Side-chain swaps in a nanobody against a nucleotidyltransferase domain protein

The target is the polymerase beta nucleotidyltransferase domain-containing protein of Candidatus Hakubella thermalkaliphila.

Target sequence: MVSGETMTRIKLPAQELERLKVGLVYIFGSQTLGIQTPLSDIDIGIVFFDRKILDDFRMRRKTYTELYDVFADIFPTTLEKELDLVFLQQTPLDFQYDGIVKGKILDQRDPKFRVDYEEQILVSI

Starting nanobody, numbered sequentially rather than by an antibody scheme: QLQLVESGGGLVQAGGSMRLSCAASRNIDYYSTGWHRQAPGKQRELVAKINFFGTDSADSVKGRFTISRDNTKNTVYLQMNSLKVEDTAVYYCAARYFGRISKYWGQGTQVTVSS

Modelled complex:
Amino acid sequence: MVSGETMTRIKLPAQELERLKVGLVYIFGSQTLGIQTPLSDIDIGIVFFDRKILDDFRMRRKTYTELYDVFADIFPTTLEKELDLVFLQQTPLDFQYDGIVKGKILDQRDPKFRVDYEEQILVSI
Amino acid sequence: QLQLVESGGGLVQAGGSMRLSCAASRNIDYYSTGWHRQAPGKQRELVAKINFFGTDSADSVKGRFTISRDNTKNTVYLQMNSLKVEDTAVYYCAARYFGRISKYWGQGTQVTVSS
Repeated sequence: MVSGETMTRIKLPAQELERLKVGLVYIFGSQTLGIQTPLSDIDIGIVFFDRKILDDFRMRRKTYTELYDVFADIFPTTLEKELDLVFLQQTPLDFQYDGIVKGKILDQRDPKFRVDYEEQILVSI
Repeated sequence: QLQLVESGGGLVQAGGSMRLSCAASRNIDYYSTGWHRQAPGKQRELVAKINFFGTDSADSVKGRFTISRDNTKNTVYLQMNSLKVEDTAVYYCAARYFGRISKYWGQGTQVTVSS
């Protein structure tokens, strides 16, 4: 399940994402630029409904491990094809802007939340 | 333009420990960085990686190898414990800015584990 069209229709485990308070999931990089190869890395950006889940360092590390496992199960990786995961709300605004402009939505729990988040980043630049 | 220089490799007895260092020529805060290794006649494989949010490592080294990063020194470390002969390889440092295709590689450092 690795075609470009298949990537945009991949079903994510809604119960797990909901439990972890995930609001948006973006995919970036070569996966969205149309130059995908077998060696292309898989870059995932996460936006949480409530940033407070990120305030506690131990909880943040635990959440990272759980989400990494979720996406590692979904996206088959190889020795040369790596998975990378970032929490967008913990990155600088210009990083988030690049993610919004160049990334592609894999999942959104609430379309209004997506619009509000993206608008907030765009007006802050 | 990011340059990566590995150090710390060498000869070690099985069961021993070794620490590899990778010095970056500039700030690596928003890079995914890590270590790969290549044994003779084998394909290069990921050993461990670290970014700002967390780490991941190959099953074959979990519990034995620990990756860490000192951002004030732009340096990535690989602490290797309980070394096995199978860990013999050239170890390469790698870094990639999130969302970009290009990776930067060090020149590699040889690790040889003798029985």

All structures and effects on binding described here are computed, and should be read as plausible estimates rather than measurements.

The first design carries F52A+F98I. In the binder, Phe52 of CDR2 only grazes target Gln90, while Phe98 of CDR3 lies against target Phe28, Asp43, Ile44, Asp84, Val86 and Phe95. With these swaps, predicted association seems to improve greatly, and the design becomes the template for further changes. Ala52 makes no stable contact, and Ile98 keeps every partner but Ile44. A smaller hydrophobic side chain may fit this patch more comfortably, though neither swap can be credited alone.

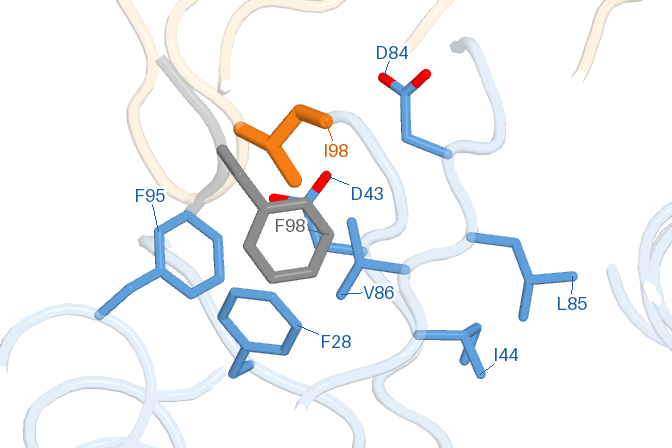
F98I beside target Phe28, Val86 and Phe95, with the old side chain gray, the new one orange and target residues blue. Only one of the repeated predictions is pictured each time, with dashes for its possible hydrogen bonds; the description keeps to bonds found in a majority of the models.

G54I replaces a CDR2 glycine that brushes target Arg61 and Tyr64. Swapping it in is expected to leave a weaker binder, so the template stays. Ile54 rests on the target's helical Tyr64 and Tyr68, but binder Lys49 loses its salt bridge to target Asp84 and its hydrogen bond to the Leu83 backbone. The added packing may not repay these polar losses.

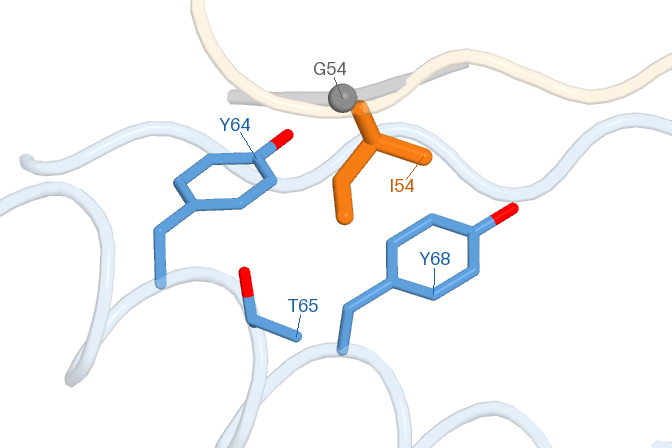
G54I near target Tyr64 and Tyr68, with the old binder overlaid on the new pose.

G54I+G99F repeats that swap and also replaces binder Gly99 in CDR3, whose backbone hydrogen-bonds to target Asp43. Predicted affinity stands far below that of the template. Phe99 reaches the target's Phe28, Val86, Phe95 and Gly99, but the backbone bond disappears and the binder shifts. Since this fares worse than G54I alone, the ring probably adds a cost of its own.

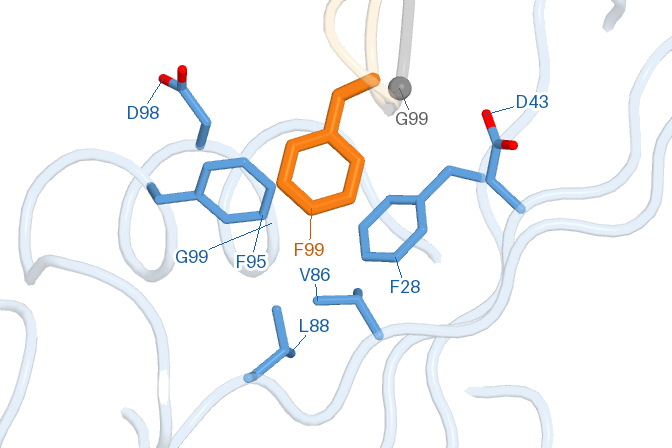
G99F among target Phe28, Asp43, Val86 and Phe95.

Y30N alters a CDR1 tyrosine that lies on target Thr91, Pro92 and Phe95. With this swap, modelled association seems to hold, and the template is unchanged. Asn30 touches only Phe95, which suggests that the aromatic ring is dispensable here.

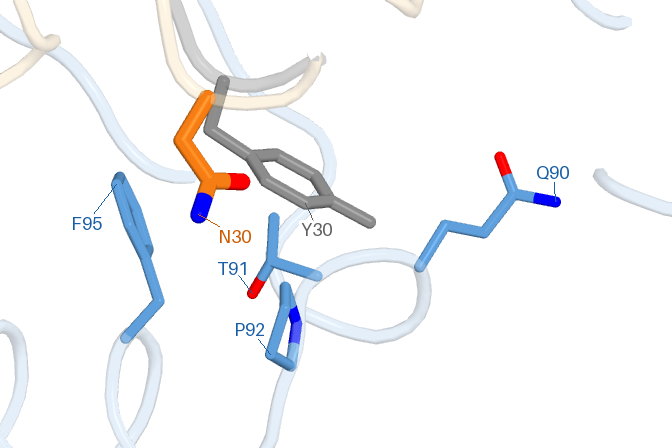
Y30N beside target Thr91, Pro92 and Phe95.

Y30L substitutes leucine for the same tyrosine, opposite target Thr91, Pro92 and Phe95. The swap is predicted to make a stronger binder, and it enters the template. Leu30 retains all of these partners. The contacts alone do not explain the gain, but a compact nonpolar side chain may cover this surface more neatly than either tyrosine or asparagine.

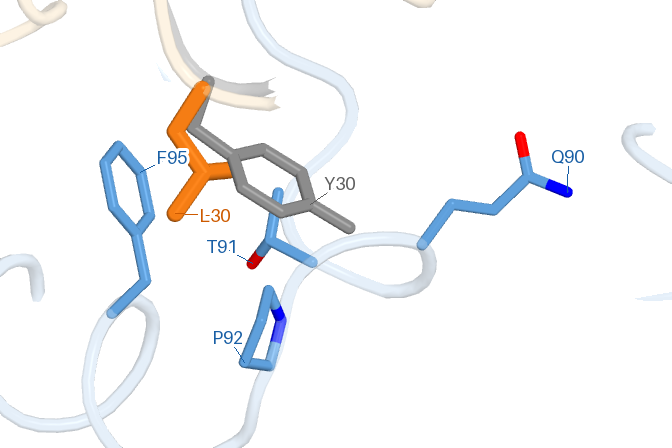
Y30L beside target Thr91, Pro92 and Phe95.

N51Q+G99F changes the binder glycine bonded to target Asp43 and lengthens Asn51 in CDR2, which hydrogen-bonds to target Tyr64 and the Leu85 backbone. Computed affinity falls far below the template's. In a shifted pose, Gln51 turns to target Tyr68 and the Leu83 backbone, and binder His36 loses its hydrogen bond to target Glu82. Phe99 keeps the backbone bond to Asp43, so preserving that bond is evidently not enough.

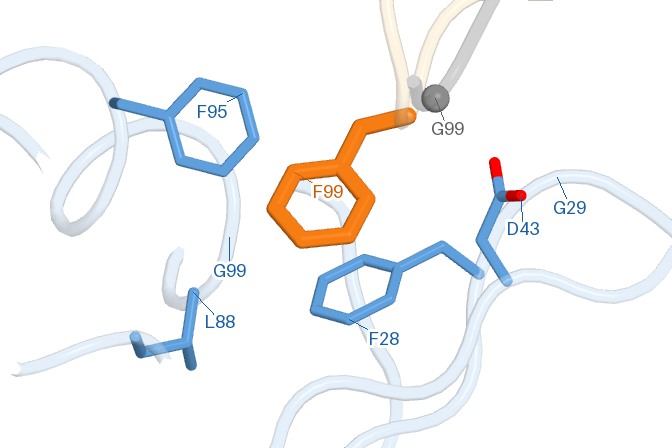
G99F among target Phe28, Asp43, Leu88 and Phe95.

S32V+N51Q pairs the same Asn51 swap with a change at CDR1 Ser32, a hydrogen-bond partner of target Asp84. Predicted association seems to deteriorate sharply. The binder moves, Val32 only skims target Glu82 and Asp84, and Gln51 bonds to target Tyr64 alone. Valine has no hydroxyl to offer an acid, and the pair probably loosens the hold on the target strand carrying Asp84 and Leu85.

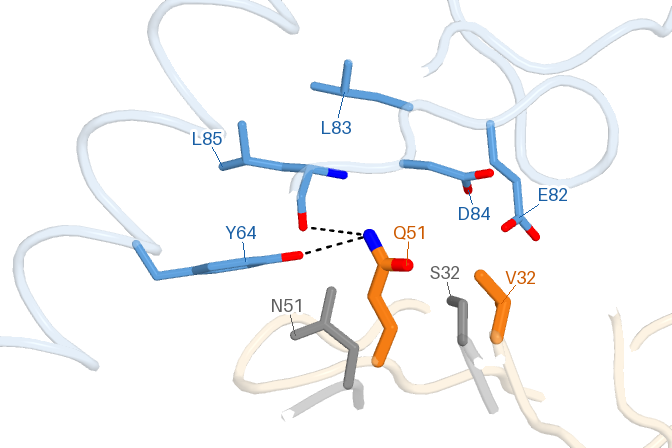
S32V+N51Q near target Tyr64, Glu82, Asp84 and Leu85.

G54I+G99F returns on the Leu30 template, where binder Gly54 grazes target Tyr64 and binder Gly99 bonds to target Asp43. The pair is expected to leave a weaker binder. Ile54 meets target Tyr64 and Tyr68, and Phe99 lodges against a patch including target Phe28, Leu88 and Phe95. The pose shifts, however, and framework His36 and Gln43 let go of target Glu82 and Leu79. The new bulk may keep the binder from seating well.

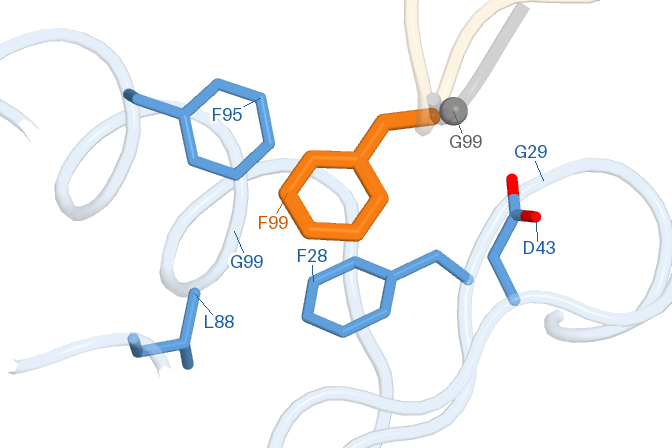
G99F with target Phe28, Asp43, Leu88 and Phe95.

S32N+A52E changes binder Ser32, bonded to target Asp84, and binder Ala52, which has no lasting contact. Predicted affinity stands far below that of the template. The binder cannot be placed reliably, so its new contacts are unknown. An added negative charge near an acidic surface is one possible cause.

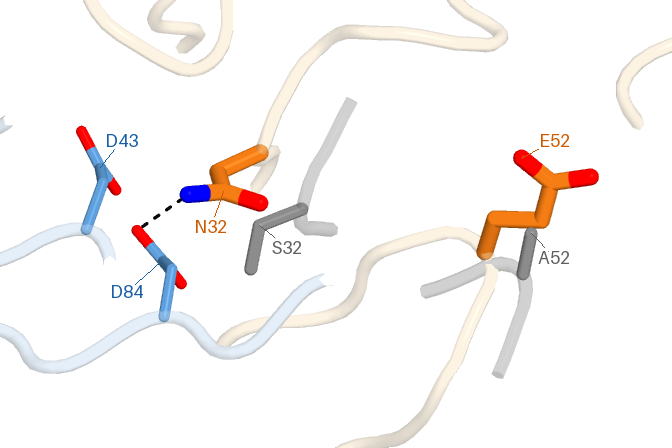
S32N+A52E with target Asp43 and Asp84.

N51Q by itself replaces the binder asparagine that links target Tyr64 and the Leu85 backbone. With this swap, modelled association seems to deteriorate. Gln51 leans on target Tyr68 and bonds to target Asp84 and the Leu83 backbone, while the binder shifts and its Lys49 leaves Tyr68. The extra methylene appears to favor a different seating, which this template supports less well.

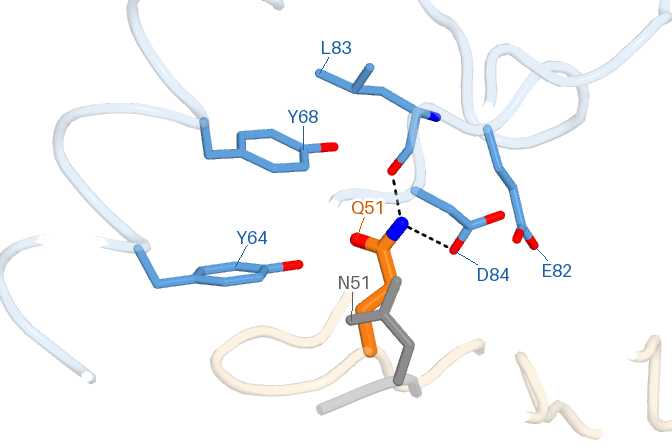
N51Q near target Tyr64, Tyr68, Leu83 and Asp84, with the old binder overlaid on the new pose.

Y97F+I98F alters neighbors in CDR3: Tyr97 touches target Phe95, and Ile98 touches target Phe28, Asp43, Val86 and Phe95. The swaps are predicted to leave a much weaker binder. Phe97 stays on Phe95, while Phe98 trades Asp43 for target Asp84 and Leu85. These contacts hardly explain so large a drop. A preference for isoleucine at 98 would agree with the first design, but the lost tyrosine hydroxyl may also matter.

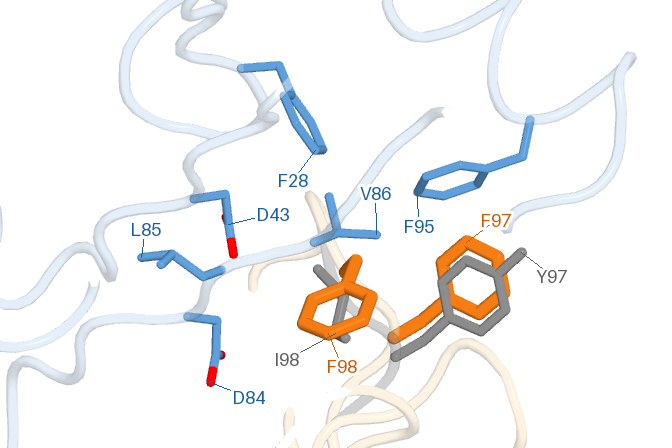
Y97F+I98F beside target Phe28, Asp84, Val86 and Phe95.

F53E+G99Y replaces CDR2 Phe53, which nestles against target Tyr64, Val86 and Phe87, and the binder glycine bonded to target Asp43. Computed affinity lies far below the template's, and no dependable pose emerges. Either a charge in a hydrophobic contact or a large ring in place of glycine could be responsible.

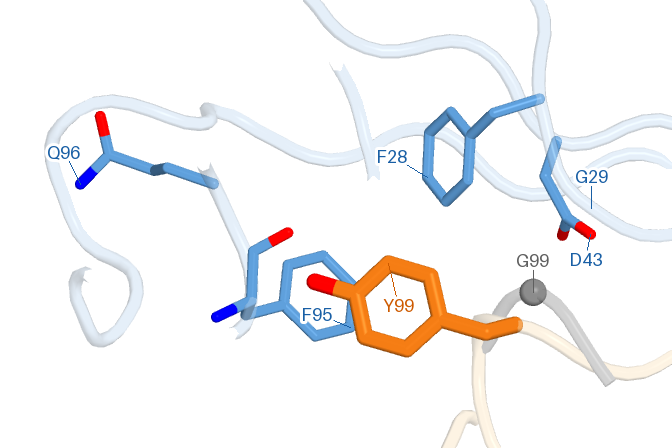
G99Y near target Phe28, Asp43 and Phe95, with the variant overlaid on the earlier design's pose.

N51Q+G54I changes binder Asn51, bonded to target Tyr64 and the Leu85 backbone, and binder Gly54, in faint contact with Tyr64. With the pair, predicted association seems to improve, and this design becomes the template. The binder reseats, with Gln51 hydrogen-bonding to target Glu82 and Asp84 and Ile54 lying on target Tyr64 and Tyr68. Binder Ser32 switches from Asp84 to Glu82, and binder Leu46 and Lys49 gain contacts with target Leu79 and Thr78. Each swap scores as a loss alone, G54I on an earlier template, so the isoleucine may steady a pose in which glutamine reaches both acids.

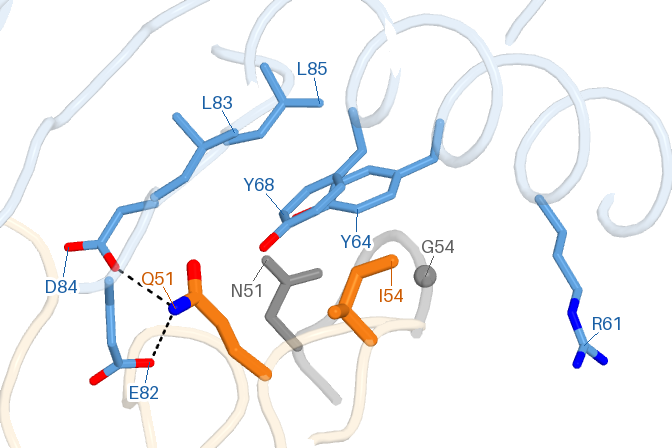
N51Q+G54I among target Tyr64, Tyr68, Glu82 and Asp84.

D56E+G99P alters CDR2 Asp56, which rests on target Leu79, and binder Gly99, still bonded to target Asp43. The swaps are expected to leave a far weaker binder. Glu56 bonds to target Tyr68, Pro99 touches target Phe95 and Asp98, and binder Lys49 loses its bonds to the target backbone at Thr78 and Leu79. The Asp43 bond also vanishes, plausibly because proline has no amide hydrogen, although either swap may drive the decline.

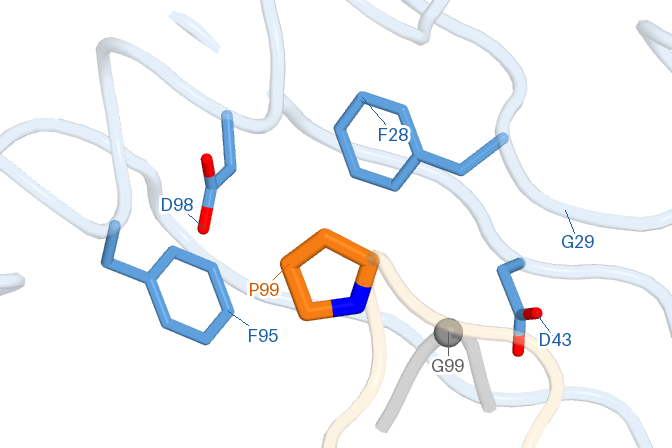
G99P near target Asp43, Phe95 and Asp98.

D56T+I98N changes the same aspartate on target Leu79, along with binder Ile98, now against target Phe28, Asp84 and Phe95. Predicted affinity stands far below that of the template. Thr56 scarcely reaches Leu79, and Asn98 gains target Val86 but loses Phe28. A polar amide probably suits this largely hydrophobic patch poorly, and a looser grip on the Leu79 loop may add to the cost.

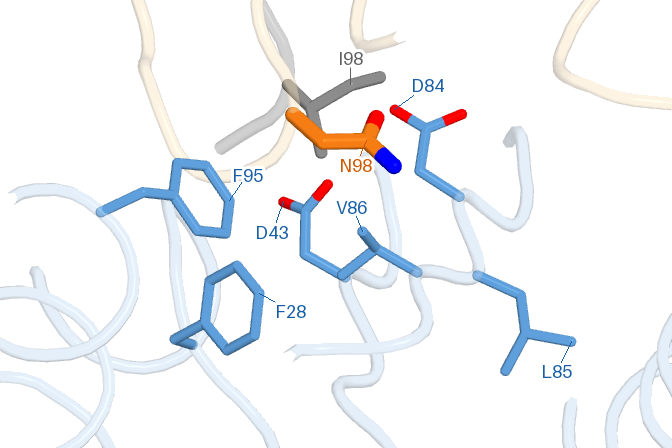
I98N among target Phe28, Asp84, Val86 and Phe95.

I54W enlarges the binder isoleucine that spans target Tyr64 and Tyr68. With this swap, modelled association seems to deteriorate. Trp54 lies against Tyr68 and hydrogen-bonds to it but leaves Tyr64, while binder Gln51 abandons target Glu82 and Asp84 for Tyr64 and the Leu85 backbone. Isoleucine may be the size that sustains the bonds to both acids, with glycine too small and tryptophan too large.

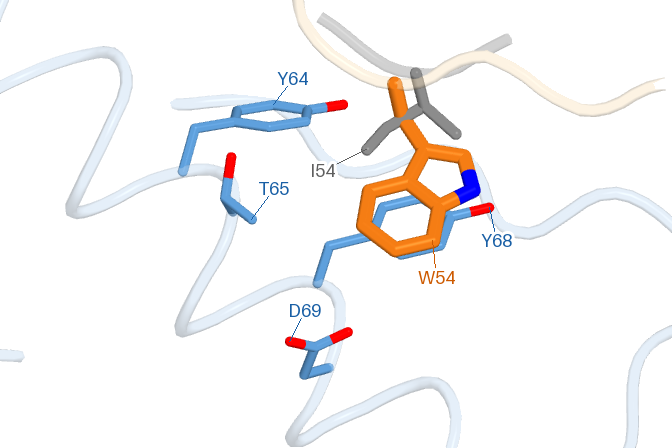
I54W beside target Tyr64 and Tyr68.

R96K+I98W replaces CDR3 Arg96, salt-bridged to target Asp41, Glu82 and Asp84, and binder Ile98, on target Phe28, Asp84 and Phe95. The pair is predicted to leave a much weaker binder. Lys96 keeps the salt bridges and Trp98 touches more of the target, but binder Leu30 loses target Pro92 and binder Gln51 loses its bonds to both acids. The indole may pry these contacts apart, though a cost from lysine cannot be excluded.

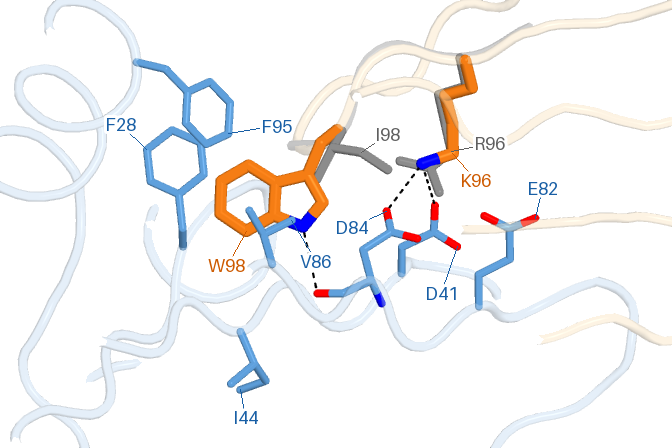
R96K+I98W among target Phe28, Asp41, Glu82, Asp84 and Phe95.

Q51E+A52V changes binder Gln51, bonded to target Glu82 and Asp84, and binder Ala52, which now sits on target Tyr64. Computed affinity falls far below the template's. The pose shifts, Glu51 bonds to Tyr64 but lies close to the like charge of Asp84, and Val52 merely brushes target Val86. Repulsion is a likely cause, but the valine's share is unresolved.

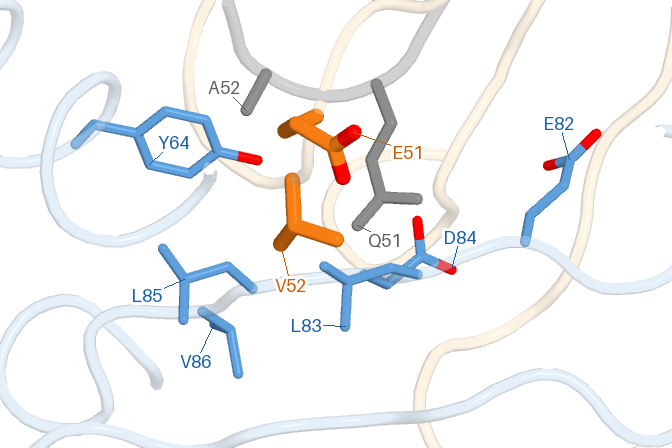
Q51E+A52V near target Tyr64, Glu82, Asp84 and Val86.

The best design overall carries Y30L+N51Q+F52A+G54I+F98I. Its interface is modelled with confidence, and it is predicted to bind far better than the starting nanobody.

Final sequence: QLQLVESGGGLVQAGGSMRLSCAASRNIDLYSTGWHRQAPGKQRELVAKIQAFITDSADSVKGRFTISRDNTKNTVYLQMNSLKVEDTAVYYCAARYIGRISKYWGQGTQVTVSS

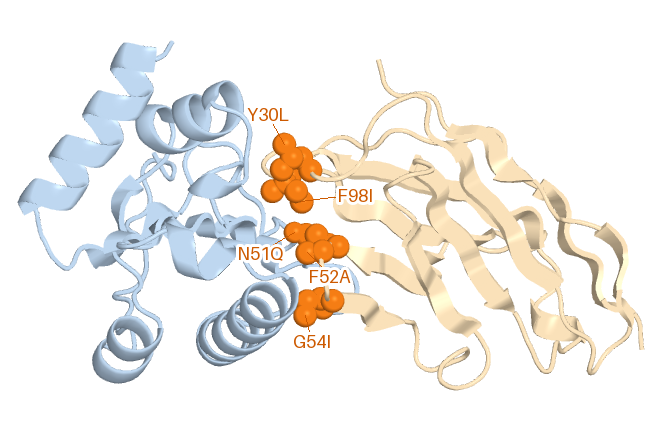
The whole final complex, with the target pale blue, the binder pale orange and side chains that differ from the start as orange spheres.

The predictions favor a binder that meets the target's acids with positive charge and hydrogen-bond donors. Binder Arg96 pairs with target Asp41, Glu82 and Asp84, binder Ser32 and Gln51 bond to the same cluster, and the backbone of binder Gly99 reaches target Asp43. Binder Leu46, Lys49 and Asp56 hold the target loop around Leu79.

Around this polar center, the predictions favor medium-sized aliphatic side chains: Leu30 on target Thr91, Pro92 and Phe95, Ile98 on target Phe28 and Phe95, and Ile54, when paired with Gln51, on target Tyr64 and Tyr68. A small Ala52 and the aromatic Phe53 and Tyr97 complete the binder's packing. They disfavor designs with acids at binder positions 51 to 53, aromatic or polar residues at 98, tryptophan at 54, or the replacements tried at 32, 56 and 99, although most of that evidence comes from paired swaps. Extra contacts from a bulky residue are no sure sign of a predicted gain, especially when they displace polar bonds elsewhere.